# Design review: a nanobody against a CopG domain protein

The target is a bacterial protein containing a ribbon-helix-helix CopG domain, and the sequence used may represent only one domain of it.

Target sequence: MTMQKKVMTSIKLQKKLHQRLQQRIIEDGYGMRGKSKWIIESIESLLTLSDYPTLVDIAEDMDQLSDMVSIRVPETLMVRIEQAIVHVRKQYPKLEGVKSNLIRASIMQRLLRQSASVTEA

Starting nanobody (VHH): EVQLVESGGGLVQPGGSLRLSCAASGFGKPFYYMSWVRQAPGKGLEWIGRILYRGETEYNPSLESLVTISRDNSKNTLYLQMNSLRAEDTATYYCARSFILDPPPYGNLDGAVWGQGTTVTVSS

Predicted starting complex, target first:
């Protein structure tokens, strides 16, 4: 049994951040239909970092959120996300919108890294 | 209100070294992404490099051998170490908080929070 059910979830992004995301998905070779996969991998990568609650907290200041982005997320990853939300709220009990901030932080963390093809100077 | 204040500029001899600081206040949290930018007299902005919260850096390739960016998250302070300075490094140096990611070289920091800058003069 390898089938997994997926859940739709939505986040808002700054317009320029959304444009950079779209460009990077293409540059990384994911194509037009690879947005969810790219973002899912970003979330999985963020959750491996021991200080991810801090990264989620500081993502709150990325406001000016005009663009809606929808993704399909495996239910198993949604469970991990909900557990991570609890962990973040323990450290930052006043932080609102933790799920959205977690997803934005994962996108930002990946976008700030250089593309895989680092050309020689 | 978020404020960035650069310091550490001044007169330095060619071949010398200088360490600039950028103190952030009014926010209460470390910035995720911070950059150094400079502007020589009569020229446009030149991106020097950036540092992420976790300490990862990226530099303008033309400056990479001359500069080191670091940060102290406990003090919410960003540093720029410059070595082997030349007359062409004379400029006003700014730190910036930006959410906007442009491919290198960064020529556009729309929406960034800027400091007033600190002036470095490299002269005999």
């Amino acid at each position: 049994m390898t089938m997994q059910k997926k859940v739709m979830t939505s986040i808002k992004l700054q317009k320029k951040l959304h444009q950079r995301l779209q460009q990077r998905i293409i540059e990384d070779g994911y194509g037009m239909r690879g947005k969810s996969k790219w973002i899912i991998e970003s979330i999985e990568s963020l959750l491996t970092l021991s200080d991810y609650p801090t990264l989620v907290d500081i993502a709150e200041d990325m406001d000016q959120l005009s663009d809606m982005v929808s993704i399909r997320v495996p239910e198993t990853l949604m469970v991990r996300i909900e557990q991570a939300i609890v962990h973040v709220r323990k450290q930052y009990p006043k932080l609102e919108g933790v799920k959205s901030n977690l997803i934005r932080a994962s996108i930002m963390q990946r976008l700030l890294r250089q593309s895989a093809s680092v050309t020689e100077a | 209100e978020v404020q960035l204040v650069e310091s550490g500029g001044g007169l330095v001899q060619p071949g010398g070294s200088l360490r600039l600081s950028c103190a952030a206040s009014g926010f209460g949290k470390p910035f995720y992404y911070m950059s150094w930018v400079r502007q020589a007299p009569g020229k446009g902005l030149e991106w020097i490099g950036r540092i992420l919260y976790r300490g990862e850096t990226e530099y303008n390739p033309s400056l990479e051998s001359l500069v080191t960016i670091s940060r102290d998250n406990s003090k919410n302070t960003l540093y720029l170490q410059m070595n082997s300075l030349r007359a062409e490094d004379t400029a006003t140096y700014y730190c910036a908080r930006s959410f906007i990611l442009d491919p290198p070289p960064y020529g556009n920091l729309d929406g960034a929070v800027w400091g007033q800058g600190t002036t470095v003069t490299v002269s005999s």

The site was mostly helical. It combined the target's nonpolar Leu55, Ile58, Met108 and Leu112 with acidic Asp51, Asp57, Glu60 and Asp61 and basic Lys16 and Arg20. All three of the binder's CDR loops reached it. Numbering runs sequentially along each chain and follows no antibody scheme.

Structures and outcomes alike were computed, with nothing measured in a laboratory.

## 1. Y32F/D110P

With Y32F/D110P in place, predicted binding rose sharply over the starting design. In CDR1, Tyr32 had hydrogen-bonded to target Gln109 while lying against Leu55, Ile58, Met108 and Leu112. Phe32 gave up the hydrogen bonds and Leu112, but added packing against Ala59, Ala105 and Gln109. In CDR3, Pro110 rested against target Lys16, replacing a salt bridge from Asp110.

A ring without a hydroxyl may suit the nonpolar patch better, and proline may stiffen CDR3, but neither substitution could be credited alone. Both were carried forward as the current lead.

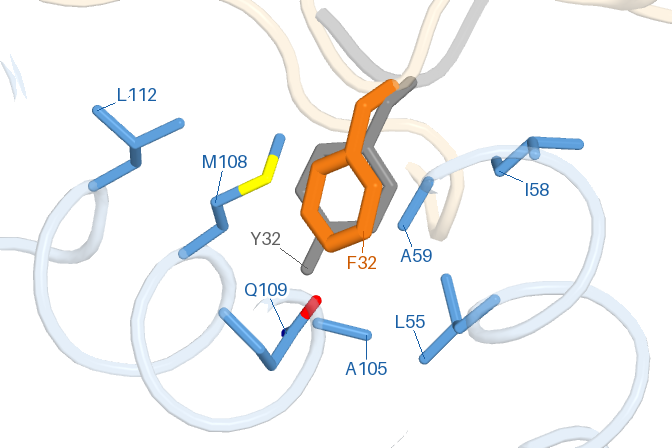
Y32F is shown with the old side chain in gray, the new in orange, and target residues including Leu55, Ile58, Met108 and Gln109 in blue. Here and below, any dashes link polar atoms that lie close in one sampled model; some don't hold up in repeat predictions, and the text doesn't count them.

## 2. L52R/D102N

The takeaway for L52R/D102N was that predicted binding deteriorated severely. Leu52 in CDR2 had lain against target Leu112 and Arg113, and Asp102 in CDR3 had formed a salt bridge with target Arg20. The variant could not be placed reliably on the target. Arg52 might be repelled by Arg113, and neutral Asn102 cannot form a salt bridge, so either could have been responsible.

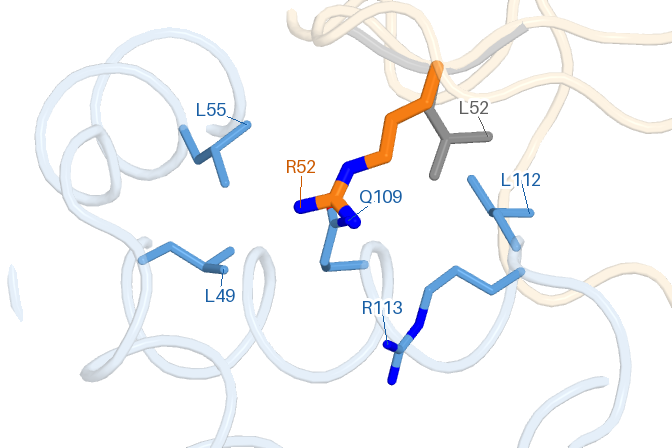
L52R is overlaid on the earlier design's pose, with target Gln109, Leu112 and Arg113.

## 3. Y33I/I100M

For the Y33I/I100M variant, binding to the target was predicted to weaken greatly. Tyr33 in CDR1 had touched target Leu112, whereas Ile100 in CDR3 had no consistent partner. No dependable binding arrangement emerged, and those sparse earlier contacts did not explain so large a loss. The current lead was kept.

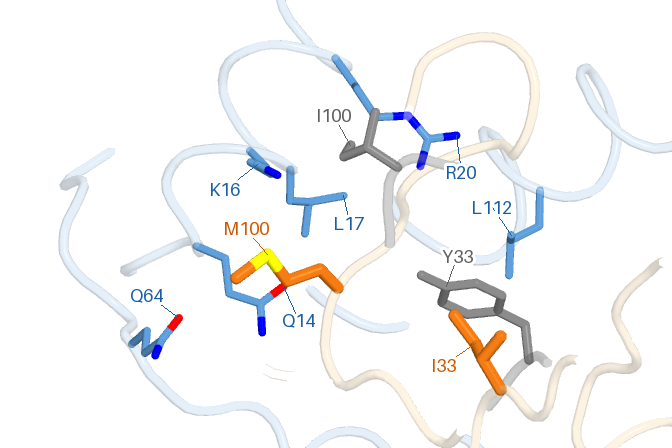
Y33I/I100M is shown with target Lys16, Leu17, Arg20 and Leu112.

## 4. K29Q

With K29Q in place, predicted binding fell steeply. Lys29 in CDR1 had formed salt bridges with target Asp57 and Glu60, hydrogen-bonded to the Asp57 backbone and lain along Ile58. With Gln29, the binder's position became uncertain. Glutamine can donate hydrogen bonds but is shorter and uncharged, which suggested that this acidic patch favors a long, positive side chain.

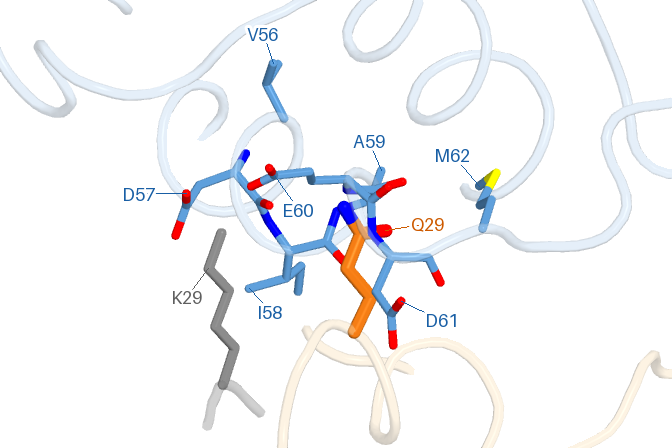
K29Q is overlaid on the earlier design's pose, with target Asp57, Ile58 and Glu60.

## 5. F27M/E56R

The verdict on F27M/E56R was a large decline in computed binding. Phe27 in CDR1 had rested against target Asp61, and Glu56 in CDR2 had hydrogen-bonded to target Gln109. The modelled complex was too uncertain to reveal new contacts. Reversing a charge near target Arg113 was one plausible cause, and losing the aromatic ring was another.

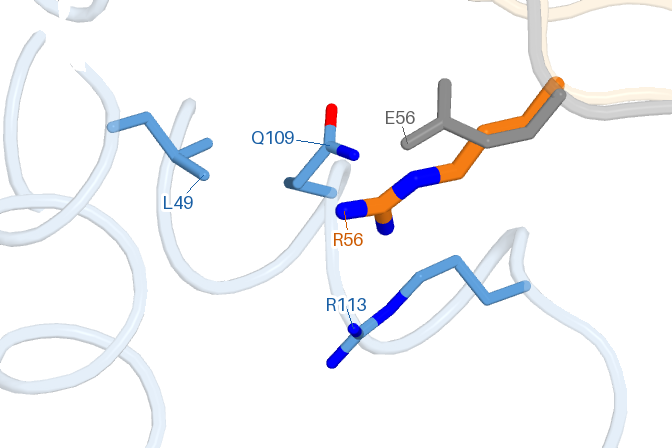
E56R is overlaid on the earlier design's pose, with target Leu49, Gln109 and Arg113.

## 6. F27H/E56L

For the F27H/E56L variant, predicted binding deteriorated sharply, again without a well-defined complex. Binder Leu56 could not reproduce the side-chain hydrogen bond to target Gln109, and His27 offered a smaller, more polar ring to target Asp61. Charge reversal therefore could not explain both this result and the previous one. Binder Phe27, Glu56 or both appeared to matter, and both were retained.

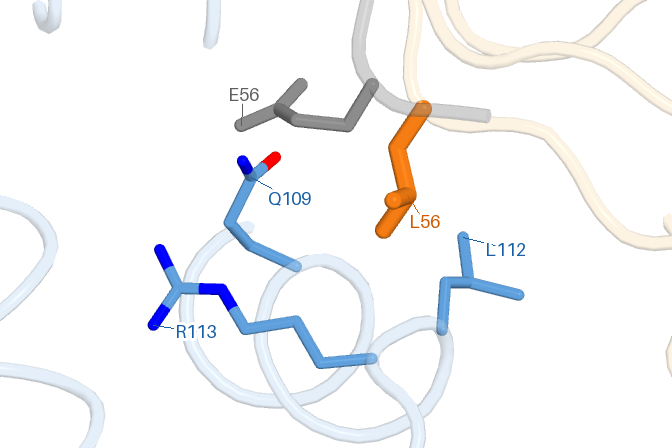
E56L is shown with target Gln109, Leu112 and Arg113.

## 7. E58L

With E58L in place, predicted binding fell. Glu58 in CDR2 had only grazed target Leu112 and Gln114, and leucine found no lasting contact. The binder shifted, losing the packing of its Phe32 against target Ala59 and of its Arg54 against target Asp51. A residue with little direct contact may thus have helped set the binder's orientation.

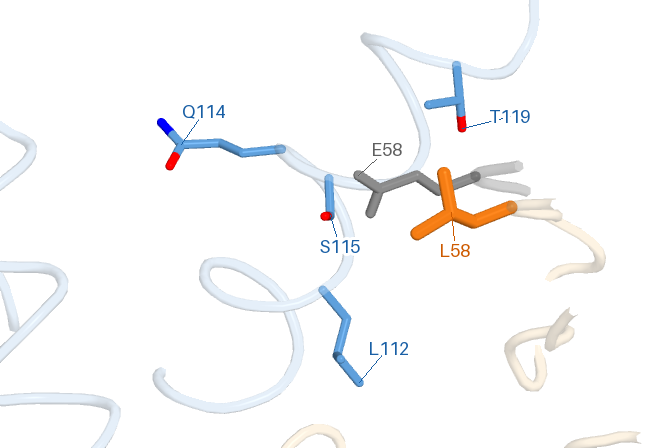
E58L is shown with target Leu112, Gln114, Ser115 and Thr119.

## 8. R54K/E58P

The takeaway for R54K/E58P was a severe loss of predicted binding. Arg54 in CDR2 had formed a salt bridge with target Asp51 and lain against Leu49 and Leu55, while binder Glu58 touched the target only lightly. The variant had no trustworthy placement. Lysine keeps the charge but lacks arginine's broad, flat tip, and proline might distort the backbone at position 58. Their effects could not be separated.

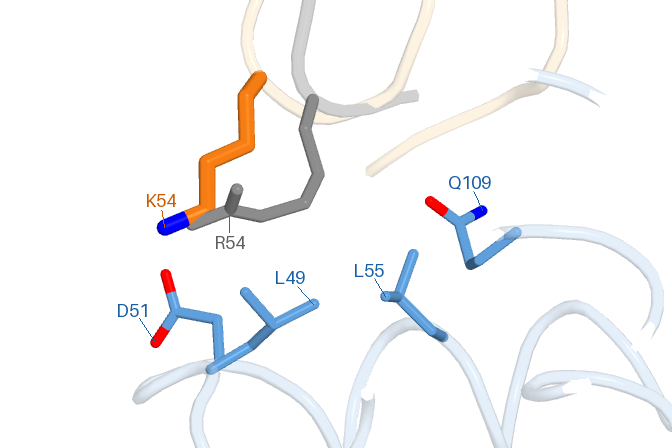
R54K is shown with target Leu49, Asp51, Leu55 and Gln109.

## 9. F32Q/Y53K

For the F32Q/Y53K variant, binding to the target was predicted to be far weaker. Binder Phe32 had covered the nonpolar patch, and Tyr53 in CDR2 had met target Thr54, Leu55 and Ile58. The new contacts could not be established. Replacing both rings with flexible, polar side chains probably left that patch poorly covered, though neither substitution was tested alone.

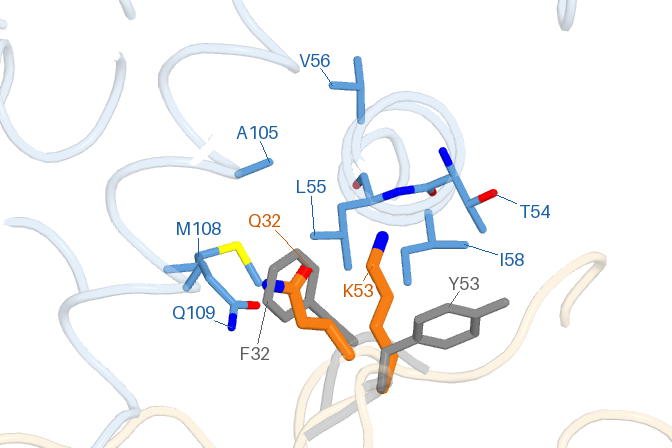
F32Q/Y53K is overlaid on the earlier design's pose, with target Thr54, Leu55, Ile58 and Met108.

## 10. K29T/P110D

With K29T/P110D in place, computed binding dropped sharply, and no reliable arrangement was found. Binder Thr29 lacked the charge and reach to pair with target Asp57 and Glu60, consistent with the K29Q result. P110D restored the starting aspartate in place of the proline that had rested against target Lys16. Since replacing Lys29 alone had already been so costly, this variant said little about position 110.

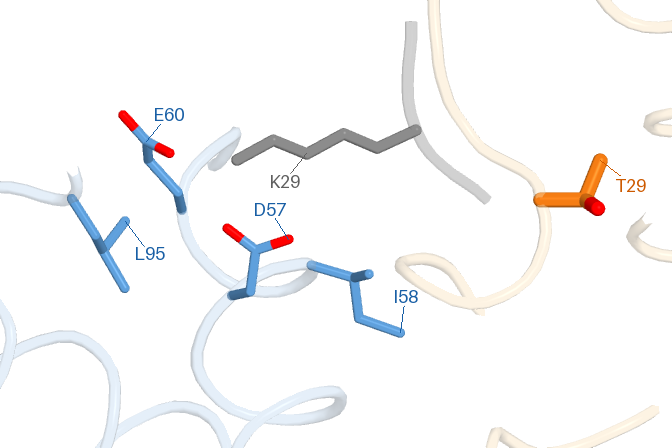
K29T is overlaid on the earlier design's pose, with target Asp57, Ile58 and Glu60.

## 11. Y33A

The verdict on Y33A was that predicted binding improved. Binder Tyr33 had pressed against target Leu112, which Ala33 only brushed. The binder shifted, and its Ile100 gained contact with target Leu17. Removing bulk may have allowed a better fit. Isoleucine at position 33 had fared badly, but it is larger than alanine and had come paired with I100M. Y33A was carried forward, making Y32F/Y33A/D110P the current lead.

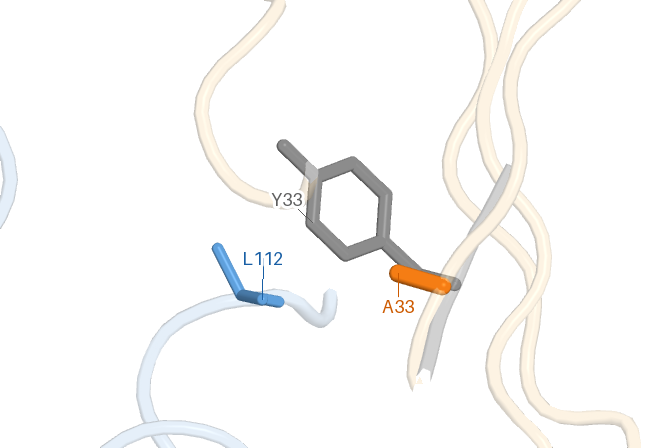
Y33A is shown with target Leu112.

## 12. D102Q

For the D102Q variant, predicted binding deteriorated greatly against the updated lead. Binder Gln102 still touched target Arg20, but the salt bridge made by Asp102 was gone. This single substitution suggested that proximity was not enough and that the negative charge mattered, in keeping with the result for L52R/D102N.

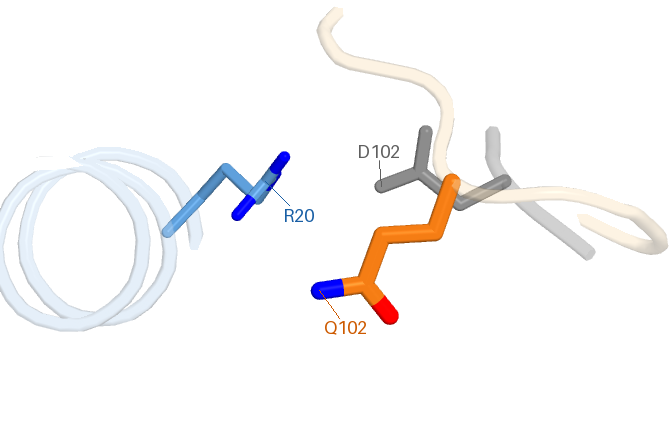
D102Q is shown with target Arg20.

## 13. F32Y/D102N

With F32Y/D102N in place, predicted binding fell steeply, leaving the complex poorly defined. Binder Tyr32 returned a hydroxyl to the ring that had fitted against target Ala59 and Ala105, while Asn102 removed the charge facing target Arg20. Given the D102Q result, the lost charge might have been sufficient, so the preference for phenylalanine over tyrosine remained unproven.

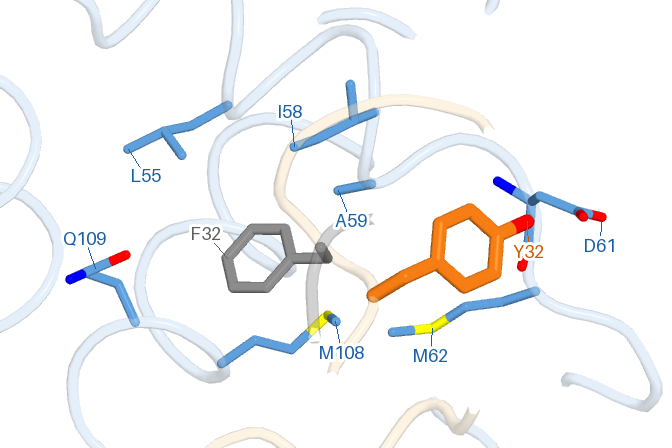
F32Y is overlaid on the earlier design's pose, with target Leu55, Ile58, Ala59, Met108 and Gln109.

## 14. P110Q

The takeaway for P110Q was a large drop in predicted binding. In the current lead, Pro110 only skimmed target Lys16 and Gln64, and Gln110 made no consistent contact. Neighboring binder Leu109 lost its contact with Lys16, and a new one between binder Phe32 and target Leu112 did not compensate. Proline's value probably lay in shaping CDR3 more than in touching the target.

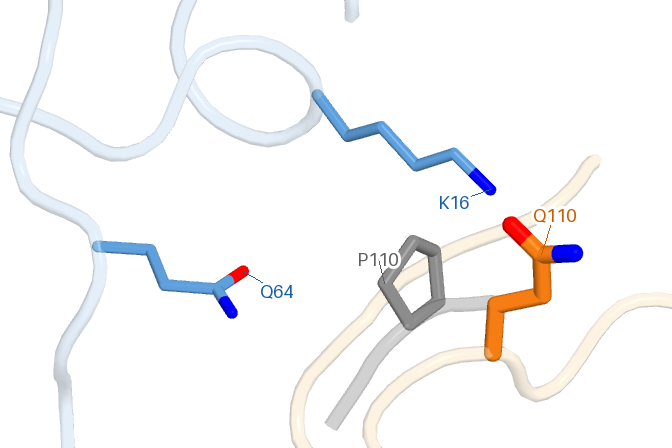
P110Q is shown with target Lys16 and Gln64.

## 15. P30V

For the P30V variant, binding to the target was predicted to deteriorate severely. Pro30 in CDR1 had made only glancing contact with target Ile58, and the variant could not be positioned with confidence. Direct contacts did not explain the loss, though proline may hold the loop that presents binder Lys29 and Phe32.

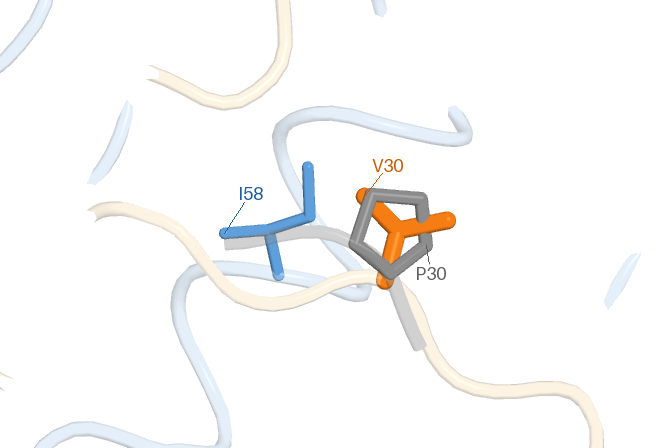
P30V is shown with target Ile58.

## The resulting design and the target's preferences

The best design overall was Y32F/Y33A/D110P, from variant 11. Its predicted binding was far better than that of the starting design, and its interface was modelled with moderate confidence.

Final nanobody: EVQLVESGGGLVQPGGSLRLSCAASGFGKPFFAMSWVRQAPGKGLEWIGRILYRGETEYNPSLESLVTISRDNSKNTLYLQMNSLRAEDTATYYCARSFILDPPPYGNLPGAVWGQGTTVTVSS

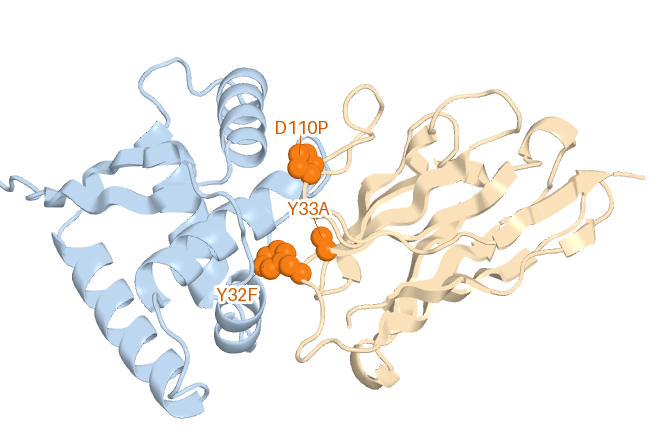
The whole final complex shows the target in pale blue and the binder in pale orange, with the Y32F/Y33A/D110P side chains as orange spheres.

The predictions favored nonpolar packing supported by complementary charges. The binder's aromatic Phe32 and Tyr53 covered target Leu55 and Ile58, with Leu52 against target Leu112 and the untested Phe99 against Met62 and Met108. The clearest charge preferences were for a long, positive side chain at binder position 29, facing target Asp57 and Glu60, and an acidic one at 102, facing Arg20. Further salt bridges joined binder Arg54, Glu56, Glu58 and Arg97 to target Asp51, Arg113, Arg20 and Asp61, respectively, though of these only Glu58 was varied alone.

The predictions also favored a small residue at binder position 33 and prolines at 30 and 110. They argued against neutralizing the paired charges, placing flexible polar side chains over the nonpolar patch, or assuming that a residue with little target contact can be freely replaced.